# Shaping a nanobody against a helix and strand surface of Cas2

This site on the CRISPR-associated protein Cas2 posed a problem of mixed chemistry. Aromatic and aliphatic side chains lay among amides and acids, spread over helices, loops and strands. A binder had to cover the greasy parts while giving any polar group it buried a partner to replace water.

The Cas2 sequence: MKMNTILISYDLRAPGKDYPKLKSHLESYGNWAKPLESVWLIRTALTAVQVRDAAKNNVDQNDKIFAVDITSKESAWNNLSNDVSQWIQSNWK

The starting nanobody, 120 residues long: DVQLVESGGGLVQPGGSLRLSCAASGDISRFGETGWYRQAPGKQRELVATIFKSGVTVYADSVKGRFTISRDNAKNTVYLQMNSLRPEDTAVYYCNAYRATSPRPTDEYWGQGTLVTVSS

Structure prediction before any mutation:
């Protein structure tokens, strides 16, 4: 089965209003990590377009969302938690 | 600790309909993501439809407009209504569920599959 690693990031104009819904939605994926405040990594059978479309249901028209399929692309990081680092090592290819 | 059991598969003619059920042995309200996958002979297992705890749904392009996924937390069941069936929909259909967890390996559950055959 083809599994993708999707990076999704956002810029919320009214985070007190929109973020609780978006956070709850993103946490409902079975397999995710959150390396940065506005960046999530999702291991899923969905495409980047599908991940973006599902996330749109939880934000306002003024919010910015960016999703990209980064499966098997070279990655590097500094000062991420052990849990996130292990997740990346296990969920990339 | 949770079992998923699919039912409702069978033989149907092109253009026909089937409703698949996925009964969980535990409380499905704990699962953030539930869905249906299928595997045709000689092919990889592929996504058919996903429904999130929030009610958001996602469909493969090949089934949009024909299939509908739904979830009934009171009955601990996920459904797949399949209309306008085609021979290329012939496959073993698997139910799948994930618990949403913090960044670590999550609990992933699969059913045993139910066979759908679309043929004259």
């Amino acid at each position: 089965m083809k599994m993708n690693t999707i990076l999704i990031s956002y810029d919320l104009r009214a985070p007190g209003k929109d973020y609780p819904k978006l956070k709850s939605h993103l946490e409902s994926y079975g397999n995710w990590a959150k390396p940065l405040e506005s960046v999530w990594l999702i291991r899923t059978a969905l495409t980047a377009v599908q991940v973006r479309d599902a996330a749109k249901n939880n934000v306002d028209q003024n919010d910015k969302i960016f999703a990209v399929d980064i499966t098997s692309k070279e990655s590097a990081w500094n000062n991420l938690s052990n849990d996130v680092s292990q997740w990346i090592q296990s969920n990339w290819k | 600790d949770v079992q998923l059991v699919e039912s409702g598969g069978g033989l149907v003619q092109p253009g026909g309909s089937l409703r698949l059920s996925c009964a969980a042995s535990g409380d499905i309200s704990r699962f953030g993501e539930t869905g249906w996958y299928r595997q045709a002979p000689g092919k990889q297992r592929e996504l058919v439809a996903t429904i999130f705890k929030s009610g958001v749904t996602v469909y493969a392009d090949s089934v949009k407009g024909r299939f509908t996924i739904s979830r009934d937390n009171a009955k601990n069941t996920v459904y797949l209504q399949m209309n306008s069936l085609r021979p290329e929909d012939t496959a073993v259909y698997y139910c799948n569920a994930y618990r949403a967890t913090s960044p670590r390996p999550t609990d992933e559950y699969w059913g045993q599959g139910t066979l759908v055959t679309v043929s004259s």

All structures and binding effects here were computed, and experiments would be needed to confirm them. Numbering runs sequentially along each chain and follows no antibody scheme. Residues belong to the nanobody unless identified as those of Cas2, the target. Each variant was compared with the working design, the best up to that point.

## S54Y/P103T

In the starting design, S54 in CDR2 grazed Cas2 H25, and P103 in CDR3 rested against Cas2 W32. The double mutation left predicted binding about the same and was not kept. Y54 reached Cas2 S24, but T103 found no steady partner, and framework residues R45 and L47 lost contact with Cas2 M1 and L46. The gain and losses may have cancelled.

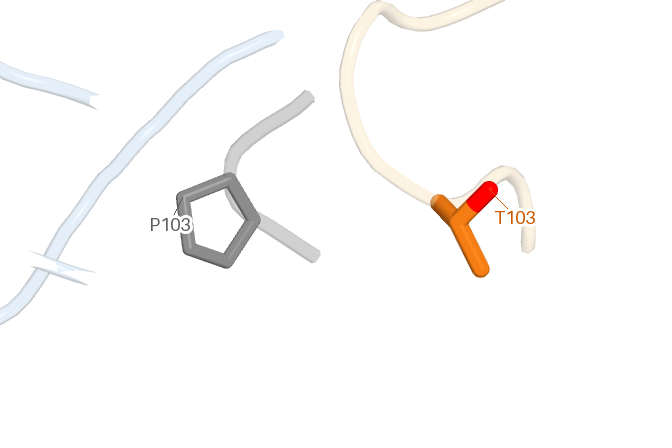
P103T, with the old binder laid onto the new pose, the old side chain gray and the new one orange; target residues, otherwise blue, are too distant to appear. Dashes in these pictures mark polar contacts in a single prediction; the text counts only contacts that most of the models share.

## R104G

R104 in CDR3, which only brushed Cas2 W87, became glycine. Predicted binding was essentially unchanged, so the starting design stayed. G104 lay loosely near Cas2 N31 and W87, suggesting that the arginine had contributed little in this setting.

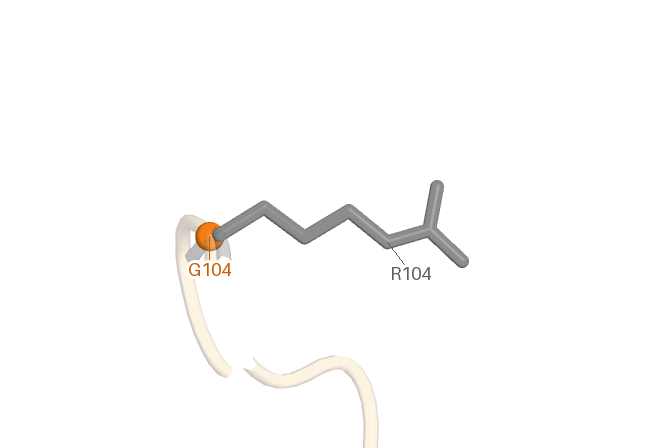
R104G, with no target residue near enough to be drawn.

## F52Y/Y59S

In CDR2, F52 sat among Cas2 H25, S28, Y29 and L46, while Y59 skimmed Cas2 Q50. Mutating both was predicted to diminish binding greatly. The variant could not be placed reliably on the target. An added hydroxyl may have suited the surroundings of F52 poorly, but losing the ring at 59 could also have mattered.

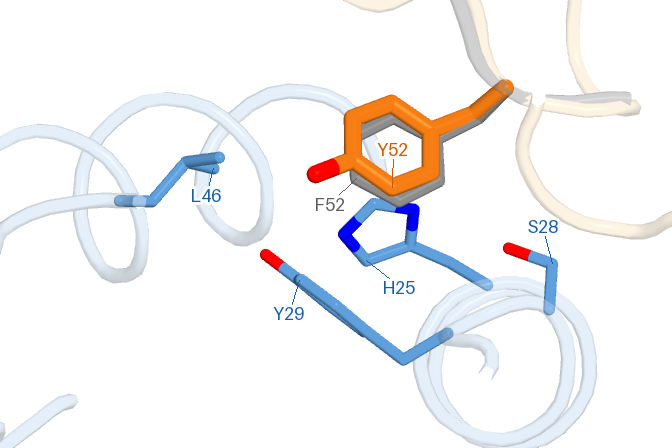
F52Y laid onto the earlier design's pose, with Cas2 H25, S28, Y29 and L46.

## E33F

E33 in CDR1 made a main-chain hydrogen bond with Cas2 S28, lay against Cas2 Y29 and bonded to the backbone of Cas2 G30. Phenylalanine here was predicted to diminish binding. It kept the Cas2 Y29 contact but neither hydrogen bond, and R45, F52 and Y98 also lost contacts. A nonpolar ring was probably a poor partner for this stretch of polar backbone.

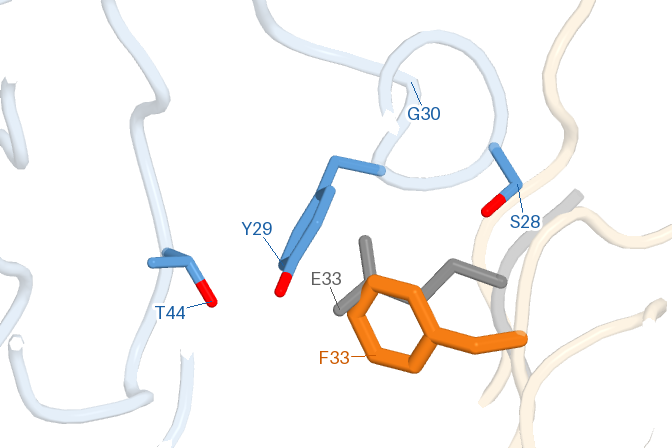
E33F beside Cas2 S28, Y29, G30 and T44.

## V56T

V56 in CDR2 leaned on A54 in a Cas2 helix. The change to threonine was predicted to boost binding, and this variant became the working design. T56 kept that contact and added a hydrogen bond to Cas2 N58, although R45 left Cas2 M1. Threonine has nearly the shape of valine, with a hydroxyl replacing a methyl, so it probably gained a polar partner at little cost in fit.

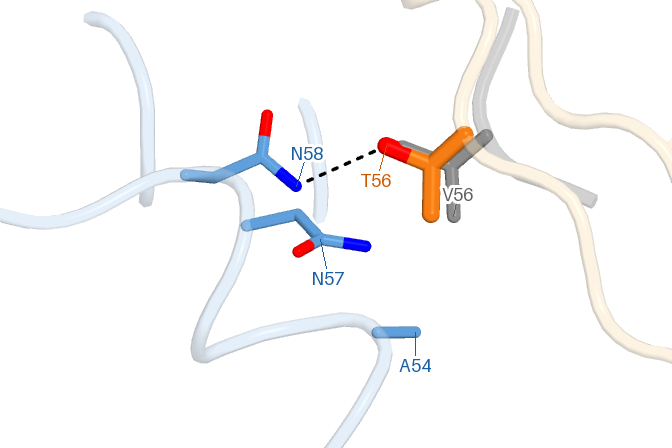
V56T beside Cas2 A54, N57 and N58.

## F52D/P105Y

F52 now contacted Cas2 H25, S28 and Y29, and P105 in CDR3 lay against Cas2 N31. Together, the mutations sharply diminished predicted binding. No dependable model of the complex emerged. Burying a short, charged aspartate in place of a ring would plausibly be costly, though its effect could not be separated from that of P105Y.

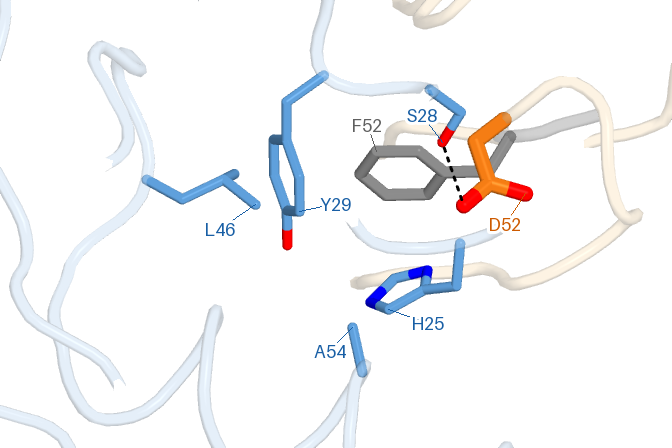
F52D with Cas2 H25, S28, Y29, L46 and A54.

## E33D/F52L/S54G/P103F

These mutations involved all three CDRs. E33 had bonded to the backbone of Cas2 S28 and G30, F52 had met Cas2 H25, S28 and Y29, S54 had grazed Cas2 H25 and N58, and P103 had rested on Cas2 W32. The combination was predicted to diminish binding severely, and its placement on Cas2 was uncertain. Shrinking both E33 and F52 may have undermined the hold on Cas2 S28 and Y29, but no single mutation could be blamed.

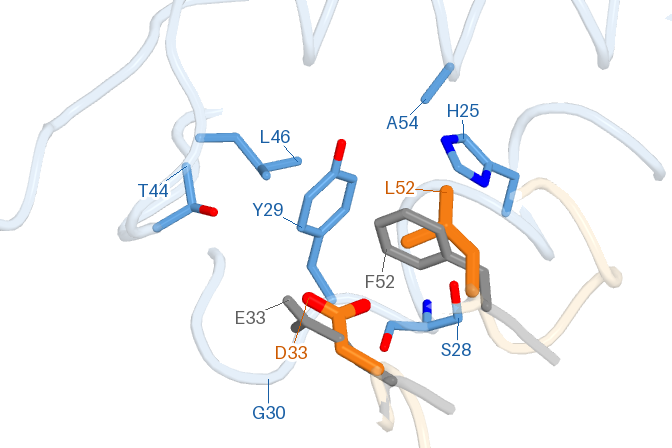
F52L and E33D laid onto the earlier design's pose, near Cas2 H25, S28, Y29, G30 and L46.

## R104G/T106G

In the working design, R104 now formed a salt bridge with Cas2 D83, while T106 had no lasting contact. Glycine at both positions was predicted to boost binding, and the pair was carried forward. G104 and G106 made backbone-to-backbone hydrogen bonds with Cas2 W32 and G30, respectively, while the salt bridge and the contact between E33 and Cas2 Y29 disappeared.

Glycine has no side chain and allows unusual backbone angles, which probably let CDR3 lie along the target's strand. R104G alone had been neutral in the starting design, but T106G was never tried alone, so the credit belonged to the pair.

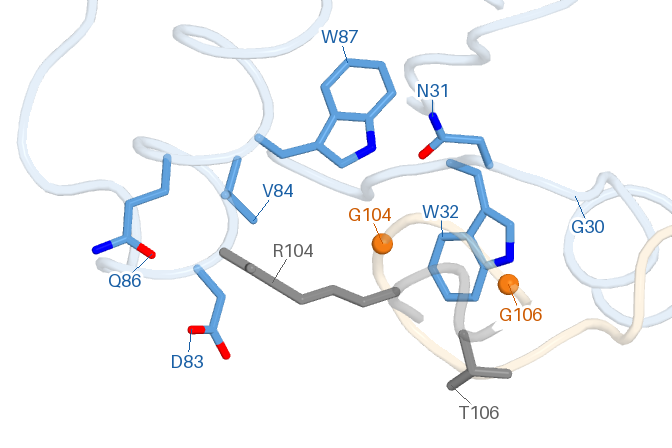
R104G and T106G near Cas2 G30, N31, W32, D83 and W87.

## V58I/T101S/P103T/P105R

V58 in CDR2 touched Cas2 L46 and Q50. In CDR3, T101 grazed Cas2 W32, P103 rested on it, and P105 met Cas2 N31. This set was predicted to boost binding and gave the next working design.

I58 lay along the Cas2 helix at Q50, D53 and A54. R105 formed a salt bridge with Cas2 D83, hydrogen-bonded to its backbone and leaned on Cas2 W87. S101 and T103 made only glancing contacts, and E33 regained Cas2 Y29. The larger aliphatic side chain and the new charge pair were plausible contributors, but neither was tested alone.

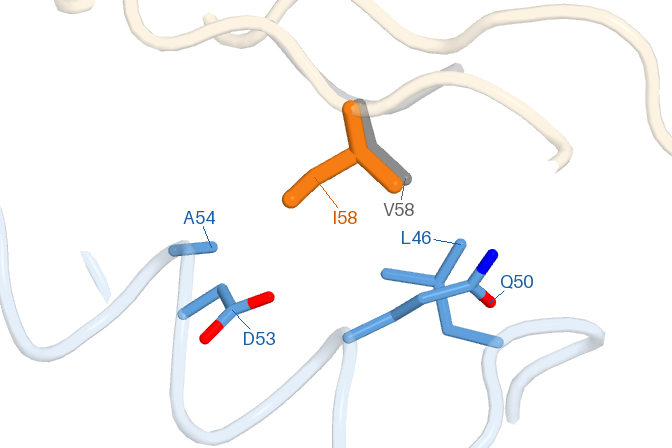
V58I beside Cas2 L46, Q50, D53 and A54.

## G32Y/G104V/R105V/G106L

G32 in CDR1 scarcely reached Cas2 S28, G104 and G106 bonded to the target's backbone, and R105 engaged Cas2 D83 and W87. Replacing all four diminished predicted binding. The nanobody shifted, with Y32 against Cas2 S28, Y29 and G30 and L106 against Cas2 G30 and N31. The salt bridge was gone, as were the bonds from positions 33, 104 and 106 to the target's backbone. The added packing and new hydrogen bonds elsewhere apparently did not make up for them.

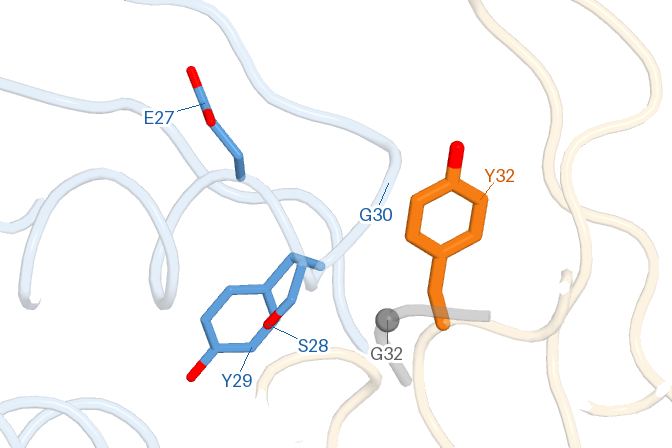
G32Y beside Cas2 E27, S28, Y29 and G30.

## A100V/G106Y

A100 in CDR3 lightly touched Cas2 E27, and G106 paired with the backbone of Cas2 G30. Enlarging both was predicted to diminish binding. V100 remained peripheral, while Y106 lay against Cas2 G30 and N31 without the hydrogen bond. S101 gained contacts, but E33, I58 and Y98 lost some. The tyrosine may have held the two backbones apart.

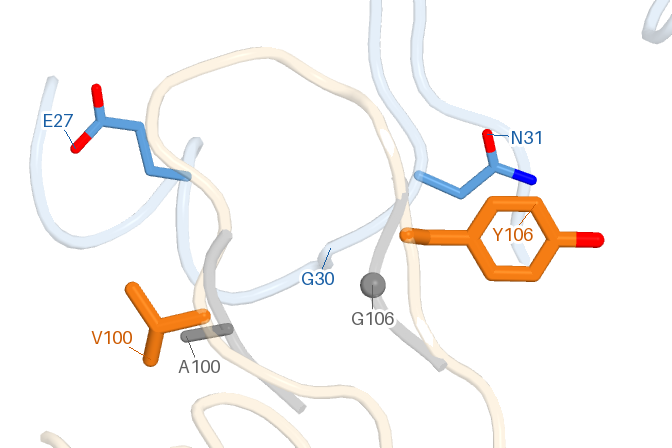
G106Y and A100V with Cas2 E27, G30 and N31.

## I58L/Y59F/S102A/G106R

I58 covered Cas2 Q50, D53 and A54, and G106 bonded to Cas2 G30. Y59 and S102 merely skimmed Cas2 Q50 and W32, respectively. This variant was predicted to diminish binding greatly. In a shifted pose, L58 met Cas2 L46 and Q50, while F59 and A102 had no stable partners. R106 reached Cas2 M3, N31 and the backbone of Cas2 R43, but neither it nor E33 bonded to Cas2 G30. Disrupted backbone pairing was again a possible cause, alongside the altered fit at 58.

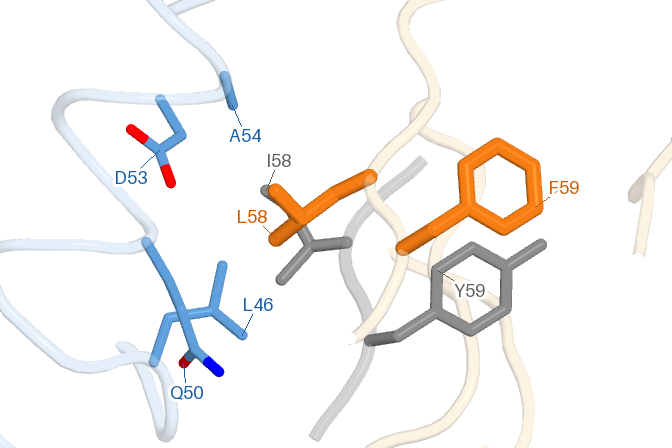
I58L and Y59F with Cas2 L46, Q50, D53 and A54.

## F52L

F52, now nestled among Cas2 H25, Y29, L46 and A54, was mutated on its own. Leucine was predicted to diminish binding by a large margin. It made only faint contact with Cas2 H25, Y29 and A54, and E33 and L47 lost interactions, despite gains at I58, A100 and S101. Hydrophobicity alone seemed insufficient. A patch suited to a broad, nonpolar ring would also fit the earlier variants carrying tyrosine, aspartate or leucine here.

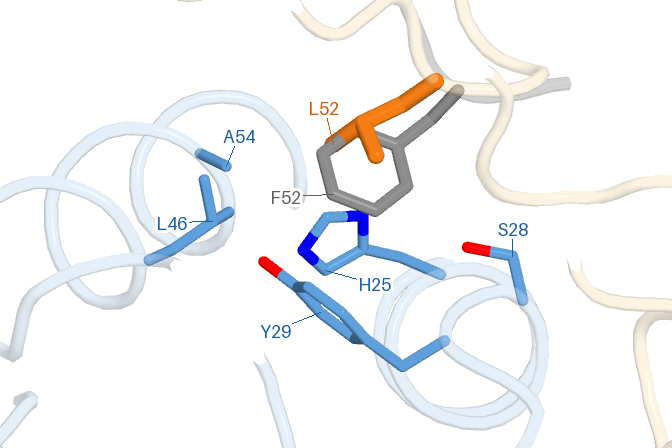
F52L among Cas2 H25, S28, Y29, L46 and A54.

## Y98I

Y98 in CDR3 lay over Cas2 G30. With isoleucine, predicted binding stayed about level, and the mutation was not adopted. I98 only brushed Cas2 S28, Y29 and G30, and E33 lost its interactions with those residues. Meanwhile, S101 gained a backbone bond with Cas2 E27 and contact with Cas2 G30, and I58 reached Cas2 L46. These gains may have compensated, but the contacts did not clearly explain the result.

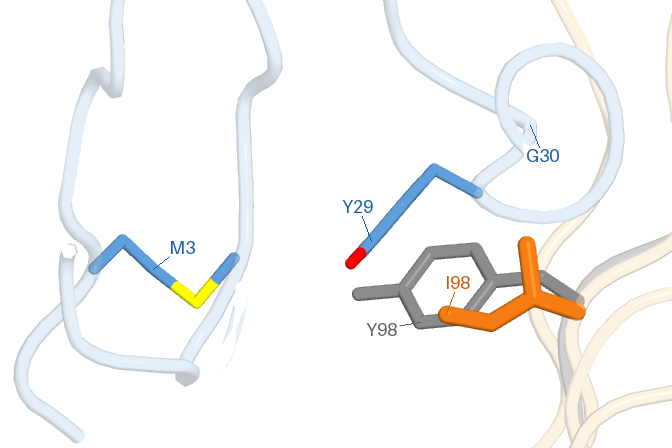
Y98I near Cas2 M3, Y29 and G30.

## G104D/G106A

The two glycines paired with the main chain of Cas2 W32 and G30. Giving them side chains was predicted to diminish binding steeply. D104 touched Cas2 S90 and A106 touched Cas2 G30 and N31, but the backbone bonds vanished and R105 came away from Cas2 W87. Even modest side chains may have kept the loop from settling against the strand, and the added negative charge could have contributed.

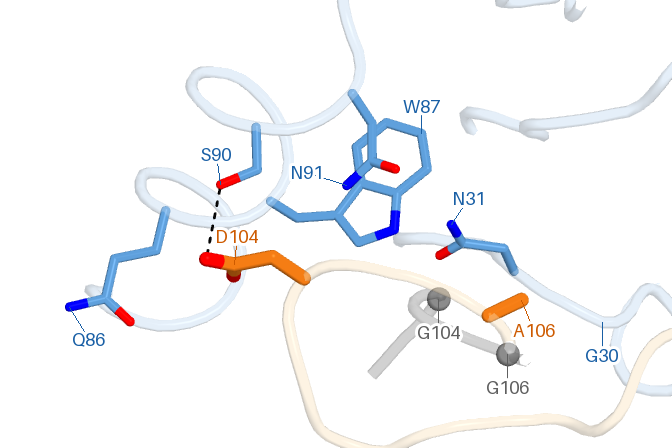
G104D and G106A, with the old binder laid onto the new pose, near Cas2 G30, N31, W87 and S90.

## G104S

G104, the backbone partner of Cas2 W32, was changed to serine. The mutation was predicted to diminish binding. S104 kept the hydrogen bond and even added packing against Cas2 W32, but R105 lost Cas2 W87 and E33 lost Cas2 Y29. The value of glycine therefore seemed to extend beyond its own bond, perhaps to how it let neighbouring residues sit.

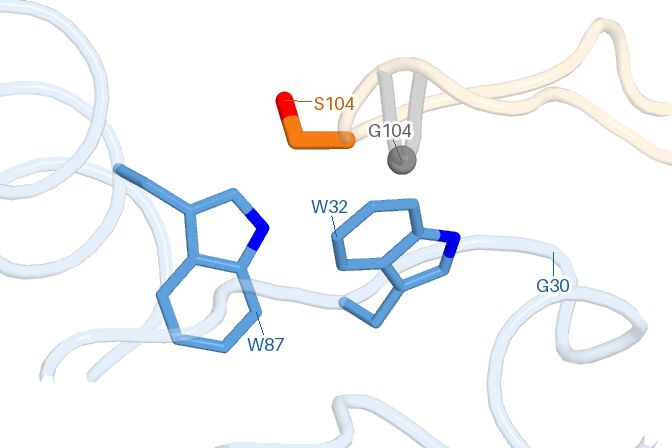
G104S beside Cas2 G30, W32 and W87.

## V56T/V58I/T101S/P103T/R104G/P105R/T106G

The best design overall combined V56T, R104G/T106G and V58I/T101S/P103T/P105R. Together they were predicted to boost binding greatly over the starting nanobody, and the interface was modelled with confidence.

Its sequence: DVQLVESGGGLVQPGGSLRLSCAASGDISRFGETGWYRQAPGKQRELVATIFKSGTTIYADSVKGRFTISRDNAKNTVYLQMNSLRPEDTAVYYCNAYRASSTGRGDEYWGQGTLVTVSS

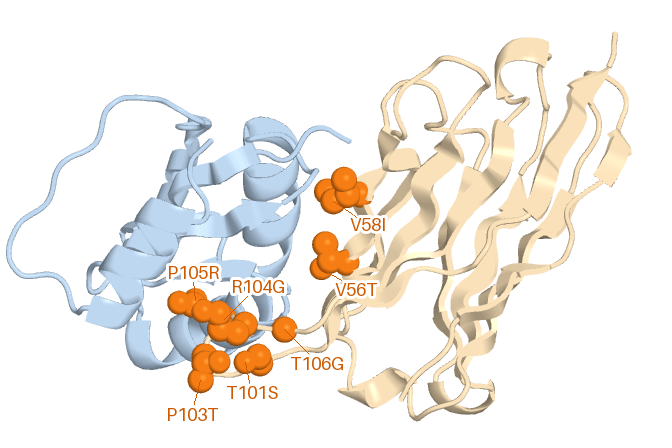
The whole final complex, with Cas2 pale blue, the nanobody pale orange and the side chains that differ from the start as orange spheres.

## What Cas2 asked of a binder

The predictions favored phenylalanine at 52, against Cas2 H25, Y29, L46 and A54, and glutamate at 33, by the backbone of Cas2 S28 and G30. Along the target's helix they favored a small polar threonine at 56, although in the final model it lay against Cas2 A54 and N57 without its earlier hydrogen bond. Isoleucine at 58 fitted beside it, with support only from a combined mutation. Framework residues Y37, R45, L47 and W110, never varied, covered Cas2 M1, A45 and L46.

In CDR3, the favored arrangement was glycine at 104 and 106, pairing with the backbone of Cas2 W32 and G30, with an arginine between them reaching Cas2 D83 and W87. Positions 98 and 103 appeared more tolerant. The predictions argued against replacing F52, putting a nonpolar ring at 33, or adding side chains to those two glycines, even when the added atoms made new contacts.